Researcher: The target is a PRC-barrel domain-containing protein from Thermofilaceae: MMLTRDLVGKVVVTLDGFHVGKVEELEISEDWKVQNLVLRLTSDAAREIGIRLSFKPRGIVSTAHVKGVADYITIDVEKAQLKETVKPHK

The starting nanobody is: EVQLVESGGGLVKPGGSLRLSCAASGFIFSSRRTFWFRQAPGKEREFVSAISSDGSTYYADSVKGRFTISRDNAKNSLYLQMNSLRAEDTAVYYCVTFRVRDDRFRRYWGQGTLVTVSS

The two are predicted to dock like this:
């Protein structure tokens, strides 16, 4: 069982070790489930998903992709699938 | 300090098998995701396989069905069984783990062990 603070602020990494960013916020659905992670992206990750010029770029990824939480969060994709998995977020 | 030391590399003919080992120290091995990466000459390092703290395994498509990752937590050791080896598997193989410390993401790499697949 996890608390929201066990997620917020954690580094997010792909299966192949690509640094995606940090969890900034959690999106909670109407049925009170944590549905998405809102990420503050690294510059490299923002470029990978097609964000061009942005201050503090953000992305969103479904919690269904989370495969492990320790001192960092692992999502179940490699860098190559990042564009299909993490979407730009305003 | 985190240390990862690979061994077991060598020369093997196509279709052959080889088993790599990685001795780990300086962290709680059983609580960490550990990885095999490889780097062929003139290419970037690429993901090969991972094993999570809960024992779940992951493989790159190019090695699925031929390679098996495993570990022995009592010996702080990570293994890669490589079967049906092909020329394209020729690379330096690295044992890897990641850590976040003081909000910094760090990658820890072993020195590597060379696998050559050649007739």
């Amino acid at each position: 069982m996890m608390l929201t603070r066990d997620l917020v602020g954690k580094v997010v990494v792909t299966l192949d070790g690509f640094h995606v960013g940090k969890v900034e916020e959690l999106e909670i659905s109407e049925d009170w489930k944590v549905q998405n992670l809102v990420l503050r992206l690294t510059s490299d990750a923002a470029r990978e998903i097609g964000i061009r010029l942005s201050f503090k770029p953000r992305g969103i990824v479904s919690t269904a992709h989370v495969k492990g939480v320790a001192d960092y969060i692992t999502i179940d994709v490699e860098k190559a699938q990042l564009k299909e998995t993490v979407k730009p977020h305003k | 300090e985190v240390q990862l030391v690979e061994s077991g590399g060598g020369l093997v003919k196509p279709g052959g098998s080889l088993r790599l080992s990685c001795a780990a120290s300086g962290f709680i091995f059983s609580s960490r995701r550990t990885f095999w990466f490889r780097q062929a000459p003139g290419k970037e390092r690429e993901f090969v396989s991972a094993i999570s703290s809960d024992g779940s395994t992951y493989y790159a498509d190019s090695v699925k069905g031929r390679f098996t990752i495993s570990r022995d937590n009592a010996k702080n050791s990570l293994y890669l069984q490589m079967n049906s080896l092909r020329a394209e598997d020729t690379a330096v193989y690295y044992c890897v783990t990641f850590r976040v410390r003081d909000d910094r993401f760090r990658r820890y790499w072993g020195q590597g062990t060379l696998v050559t697949v050649s007739s």

Modeller: All structures and binding effects here are predicted by computation, not measured.

Researcher: True or false: the R33D, R107Y design binds less tightly than the starting nanobody.

Modeller: False; it is predicted to bind more tightly and becomes the reference, the best design so far, on which further substitutions are made. In CDR1, Asp33 hydrogen-bonds to target Tyr72, whereas Arg33 bonded to target Thr74. In CDR3, Tyr107 keeps arginine's bond to the target's Gly17 backbone, packs there and adds a bond to its His19 backbone. Binder Asp54 gains a salt bridge to target Lys67, while binder Arg32 loses one to target Asp71. Neither substitution can be credited alone.

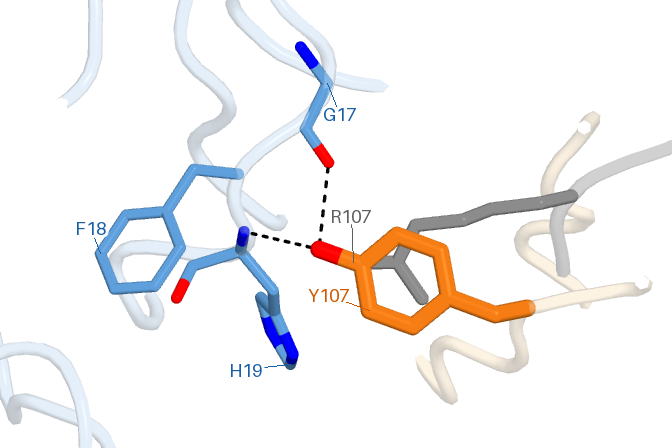
R107Y beside target Gly17 and His19, with the old side chain gray, the new one orange and target residues blue. Here and below, any dashes link polar atoms that lie close in one sampled model; the description keeps to bonds found in a majority of the models.

Researcher: With F35N, Y58M and Y59R, would the binder hold on more firmly?

Modeller: No, far less firmly in the prediction, with no reliable pose. The reference rests CDR1's Phe35 on target Asp16 and Gly17, and CDR2's Tyr58 on target Leu15 and Lys67; its Tyr59 only grazes the target. Losing aromatic packing is a plausible cause.

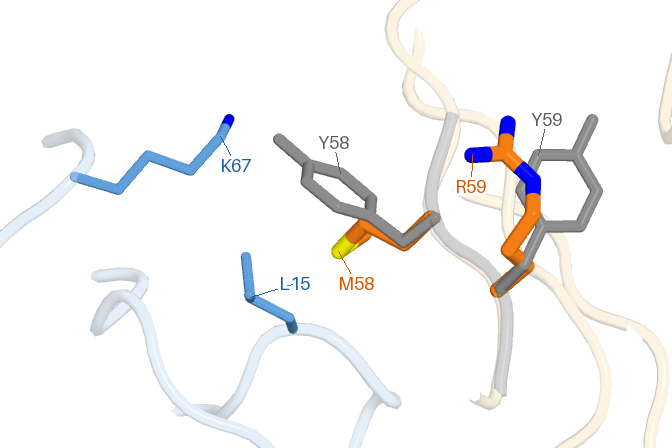
Y58M and Y59R laid onto the earlier pose, near target Leu15 and Lys67.

Researcher: Tell me whether F105N with Y107Q affects binding.

Modeller: It seems to: predicted binding weakens greatly, and the binder's placement becomes uncertain. In the reference's CDR3, Phe105 covers target Val11, Val13 and His19, while Tyr107 bonds to the target backbone. Smaller polar amides probably cover this partly hydrophobic surface poorly.

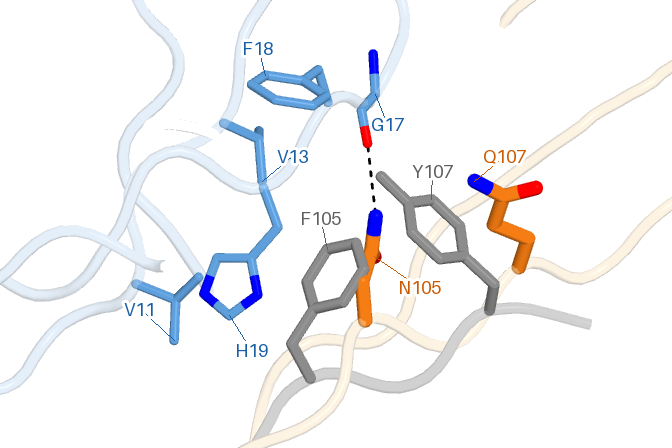
F105N and Y107Q with target Val11, Val13, Gly17 and His19.

Researcher: Is the I28T, D33T design predicted to bind more strongly?

Modeller: No, it appears to bind far more weakly, without a dependable pose. In CDR1, Ile28 has no lasting target contact, while Asp33 bonds to target Tyr72. Threonine may miss that bond, or the loop may change shape.

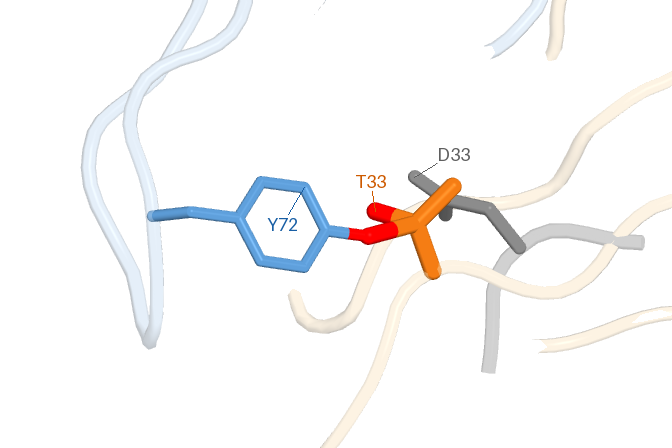
D33T beside target Tyr72.

Researcher: True or false: the S53R design binds less tightly than the reference.

Modeller: False; modelled binding is tighter, making this the new reference. Ser53 in CDR2 had no steady partner, whereas arginine forms a salt bridge with target Asp71 and lies against target Tyr72. Its length and positive charge seem to suit this acidic loop.

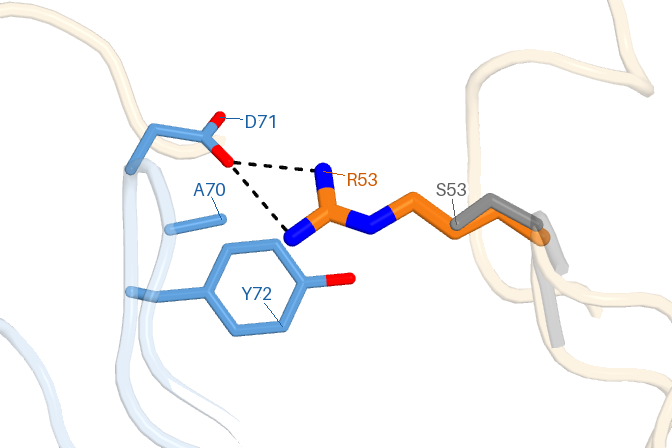
S53R with target Ala70, Asp71 and Tyr72.

Researcher: Would F98T with Y107L give a firmer hold?

Modeller: No, the expected hold is much weaker. In CDR3, Phe98 spans target Val13 and Tyr72; threonine touches and hydrogen-bonds to Tyr72 but leaves Val13. Binder Leu107 loses tyrosine's bonds to the target backbone and finds no steady replacement. The new bond apparently cannot offset these losses.

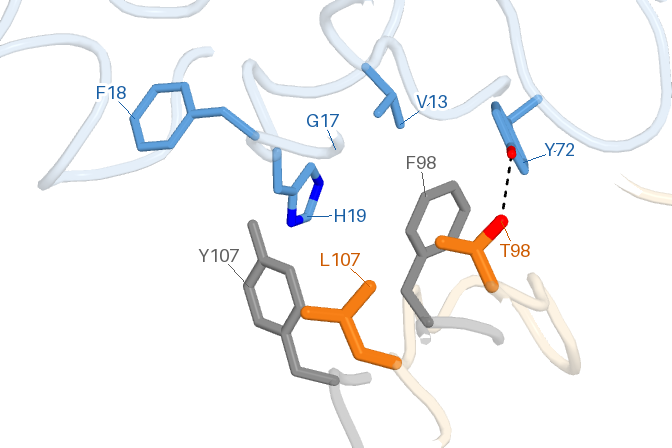
F98T and Y107L with target Val13, Gly17, His19 and Tyr72.

Researcher: Tell me whether R32Y, D33S and T34M together affect binding.

Modeller: They seem to: computed binding weakens sharply. Binder Ser33 only brushes target Tyr72, where aspartate made a hydrogen bond, and binder Asp54 loses its bridge to target Lys67. Elsewhere in CDR1, Tyr32 just reaches target Asp71, and position 34 still has no steady contact. The lost polar links may explain the drop.

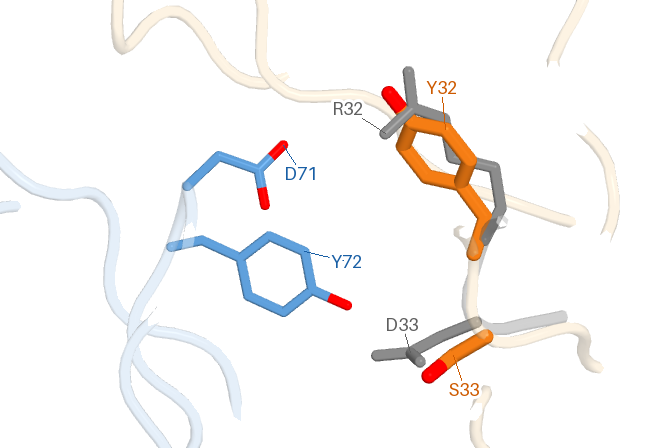
D33S and R32Y near target Asp71 and Tyr72.

Researcher: Is the F35Y, R53D design predicted to bind more strongly?

Modeller: No, it appears to bind more weakly. Binder Tyr35 preserves the packing on target Asp16 and Gly17, but binder Asp53 gives up arginine's contacts with target Asp71 and Tyr72. Placing a negative charge near that aspartate may hurt, though the two substitutions aren't separated.

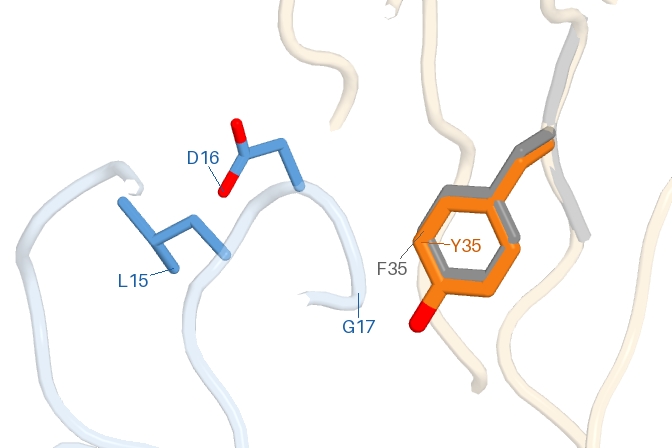
F35Y with target Leu15, Asp16 and Gly17.

Researcher: True or false: the F98W, D103S, F105T design binds less tightly than the reference.

Modeller: True, far less tightly by prediction, and no convincing pose emerges. CDR3 loses both phenylalanines that meet target Val13, plus Asp103, which touches target Gly9 and has a backbone hydrogen bond with target Lys22. Tryptophan may be too bulky and threonine too small.

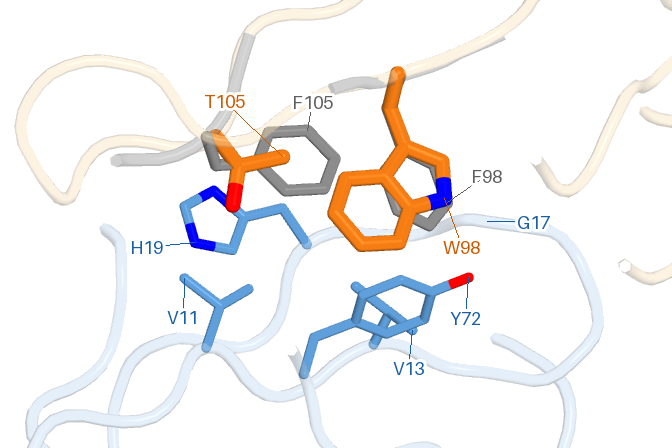
F98W and F105T laid onto the earlier pose, with target Val11, Val13, His19 and Tyr72.

Researcher: With R53Y and D103E, would the binder hold on more firmly?

Modeller: No, about as firmly in the model, so the reference stays. Binder Tyr53 gives up the bridge to target Asp71 and packs against target Ala70 and Tyr72. Binder Glu103 replaces the backbone bond to target Lys22 with a salt bridge. The gains and losses may cancel.

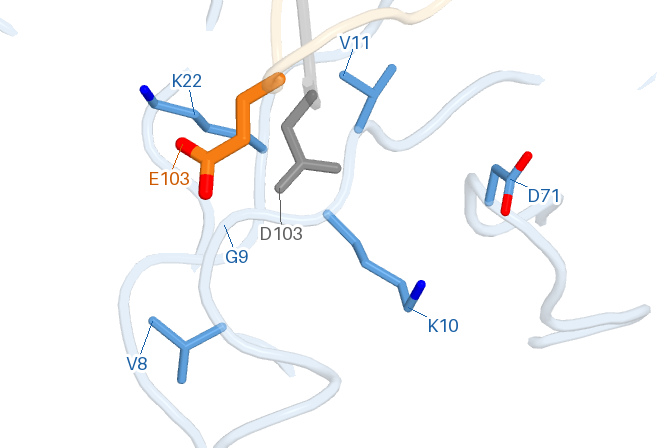
D103E with target Gly9 and Lys22.

Researcher: Tell me whether F35H with Y107F affects binding.

Modeller: It seems to: predicted binding falls steeply. Binder His35 shifts from target Asp16 and Gly17 to Leu15, bonding to its backbone. Binder Phe107, lacking a hydroxyl, rests on target Gly17 without tyrosine's hydrogen bonds. Binder Asp33 switches from target Tyr72 to Thr74, and binder Arg53 loses its contacts, suggesting that the whole interface slips.

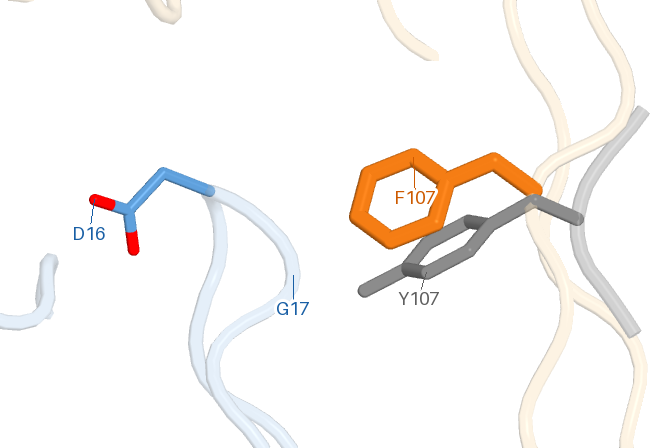
Y107F near target Asp16 and Gly17, with the old binder laid onto the new pose.

Researcher: Is the D33F, F35S design predicted to bind more strongly?

Modeller: No, it appears much weaker and cannot be placed reliably. Phenylalanine cannot supply aspartate's hydrogen bond to target Tyr72, and serine is probably too small to replace the ring over target Asp16 and Gly17.

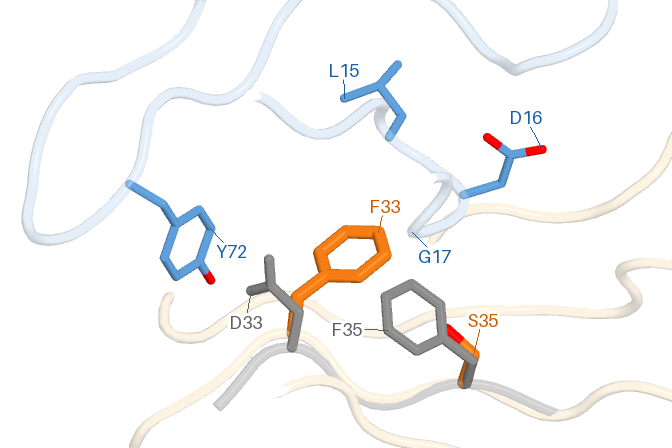
D33F and F35S laid onto the earlier pose, with target Asp16, Gly17 and Tyr72.

Researcher: True or false: the F35E, R53V, F98M design binds less tightly than the reference.

Modeller: True; computed binding is far weaker, with no trustworthy pose. The binder loses two packing rings and the arginine that pairs with target Asp71. Its Glu35 might also repel target Asp16.

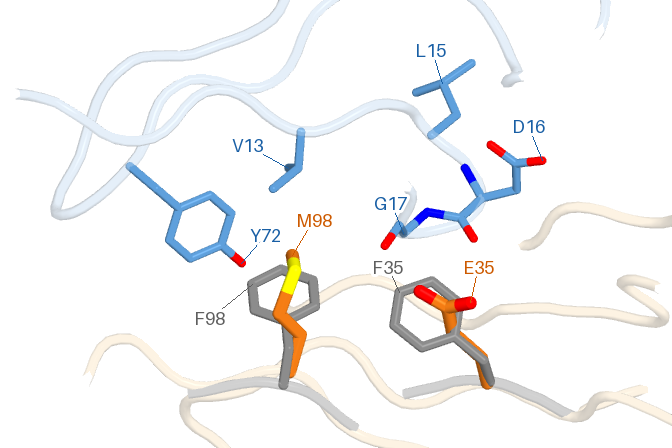
F35E and F98M laid onto the earlier pose, with target Val13, Asp16 and Tyr72.

Researcher: Would S52Y with D103G give a firmer hold?

Modeller: Yes, a firmer hold is predicted, and both join the reference. In CDR2, Tyr52 hydrogen-bonds to the target's Leu15 backbone, where serine had no steady contact. Binder Gly103 stops touching target Gly9 but keeps the backbone bond with target Lys22, which needs no binder side chain. Binder Tyr58 gains packing and a hydrogen bond with target Glu78, although the bridge to target Lys67 disappears. Broader CDR2 contact may be the benefit.

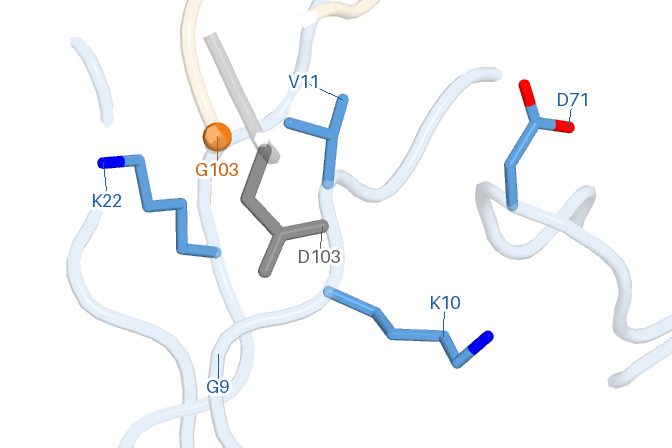
D103G with target Gly9 and Lys22.

Researcher: Tell me whether Y52I with Y107F affects binding.

Modeller: It seems to: modelled binding weakens greatly, leaving the pose unresolved. The reference's tyrosines bond to the target backbone, Tyr52 at Leu15 and Tyr107 at Gly17 and His19. Neither replacement has a hydroxyl, which may explain the result.

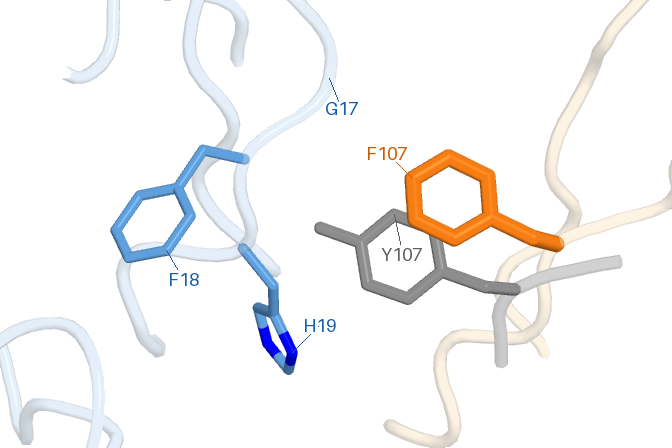
Y107F with target Gly17, Phe18 and His19.

Researcher: Is the A50L, Y52M design predicted to bind more strongly?

Modeller: No, it appears to bind far more weakly. In CDR2, Leu50 presses on target Leu15, which alanine only grazed, but Met52 trades the bond to that residue's backbone for packing on target Thr74. Added hydrophobic contact apparently fails to compensate, or leucine crowds the site.

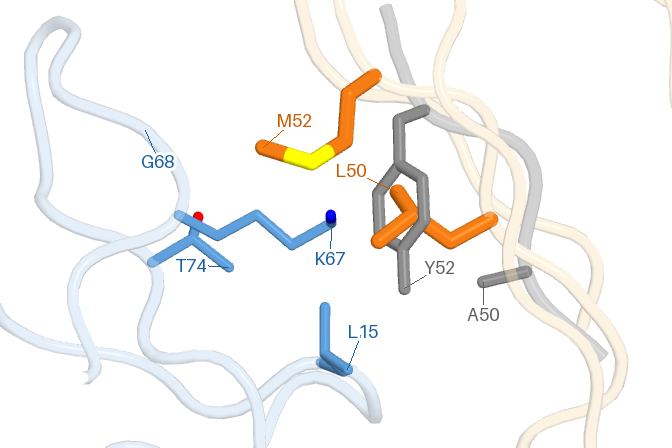
Y52M and A50L with target Leu15, Lys67 and Thr74.

Researcher: True or false: the R32Y, T34M, F98I design binds less tightly than the reference.

Modeller: False; it is predicted to bind more tightly and becomes the reference. Binder Ile98 stays on target Tyr72 and exchanges Val13 for Gly17, while binder Tyr32 and Met34 make little or no contact. CDR2's Tyr52, Asp54 and Ser56 engage target Lys67 through packing, a salt bridge and a hydrogen bond, respectively. That may outweigh binder Tyr107 losing target His19 and binder Arg53 losing target Tyr72, but the contacts don't reveal which substitution helps.

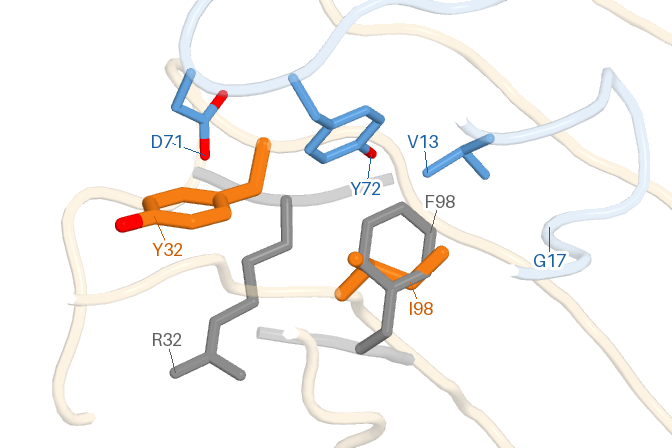
F98I and R32Y with target Val13, Gly17, Asp71 and Tyr72.

Researcher: With D33Y, would the binder hold on more firmly?

Modeller: No, much less firmly in the prediction. Binder Tyr33 leans on target Tyr72 instead of hydrogen-bonding to it, and binder Arg53 loses its bridge to target Asp71. This lone substitution suggests that a large ring fits poorly here.

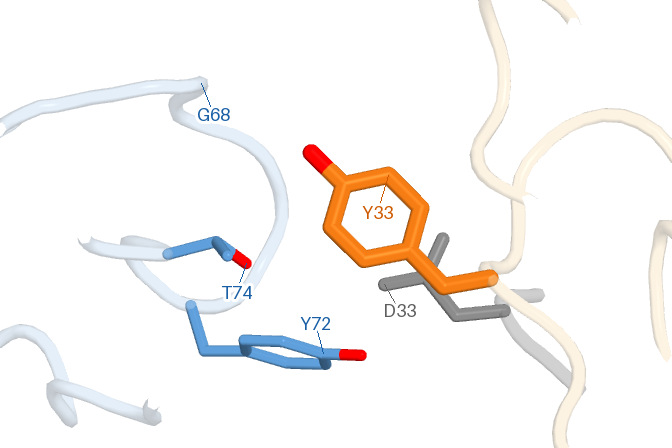
D33Y with target Gly68, Tyr72 and Thr74.

Researcher: Tell me whether D33S, I98F and Y107E together affect binding.

Modeller: They don't appear to: predicted binding is comparable, and the reference stays. Binder Ser33 and Glu107 lose the hydrogen bonds to target Tyr72 and Gly17, and binder Arg53 loses its salt bridge. Binder Phe98 keeps isoleucine's partners. New contacts from binder Tyr32 and Val100 to target Asp71 may compensate, so neither Asp33 nor Tyr107 seems indispensable in this setting.

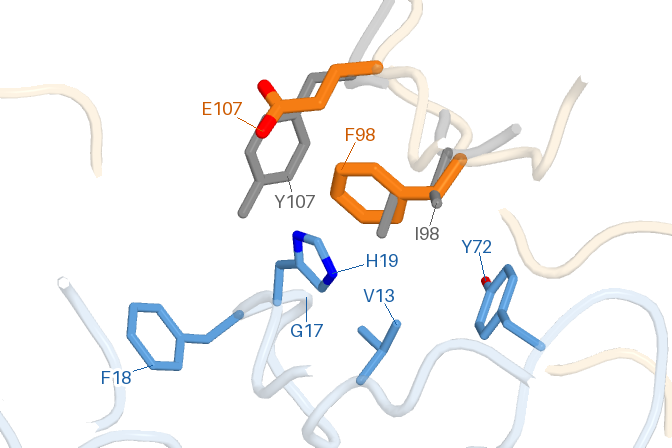
I98F and Y107E with target Val13, Gly17, His19 and Tyr72.

Researcher: Which design is best overall?

Modeller: The one carrying R32Y, R33D, T34M, S52Y, S53R, F98I, D103G and R107Y. It has a confidently modelled interface and is predicted to bind far better than the start: EVQLVESGGGLVKPGGSLRLSCAASGFIFSSYDMFWFRQAPGKEREFVSAIYRDGSTYYADSVKGRFTISRDNAKNSLYLQMNSLRAEDTAVYYCVTIRVRDGRFRYYWGQGTLVTVSS

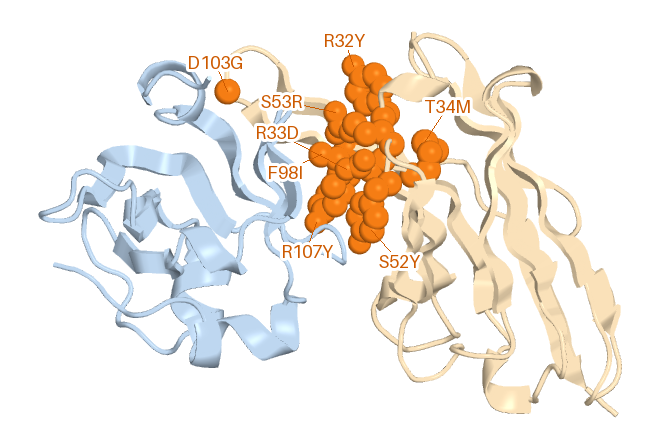
The final complex, with the target pale blue, the binder pale orange and side chains that differ from the start as orange spheres.

Researcher: What does this target want from a binder?

Modeller: The predictions favor hydrophobic cover over the target's strands and adjoining loop. The binder supplies Phe105 and Val100 around target Val11, isoleucine or phenylalanine at 98 against target Tyr72, and Phe35 and framework Phe47 on target Asp16. They also favor binder tyrosines that both pack and hydrogen-bond: Tyr52 at target Leu15, Tyr58 at target Glu78 and Tyr107 at target Gly17.

The preferred polar partners are binder Asp33 for target Tyr72, binder Arg53 for target Asp71, and binder Asp54 and Ser56 for target Lys67. Binder position 103 tolerates glycine or an acid, and contacts at 33, 53 and 107 can sometimes be traded for others.

The predictions disfavor a bulky ring at binder position 33. They also argue against small or polar replacements at 35, 98 and 105, aliphatic residues at 52 and an acid at 53, although those warnings rest on combined substitutions.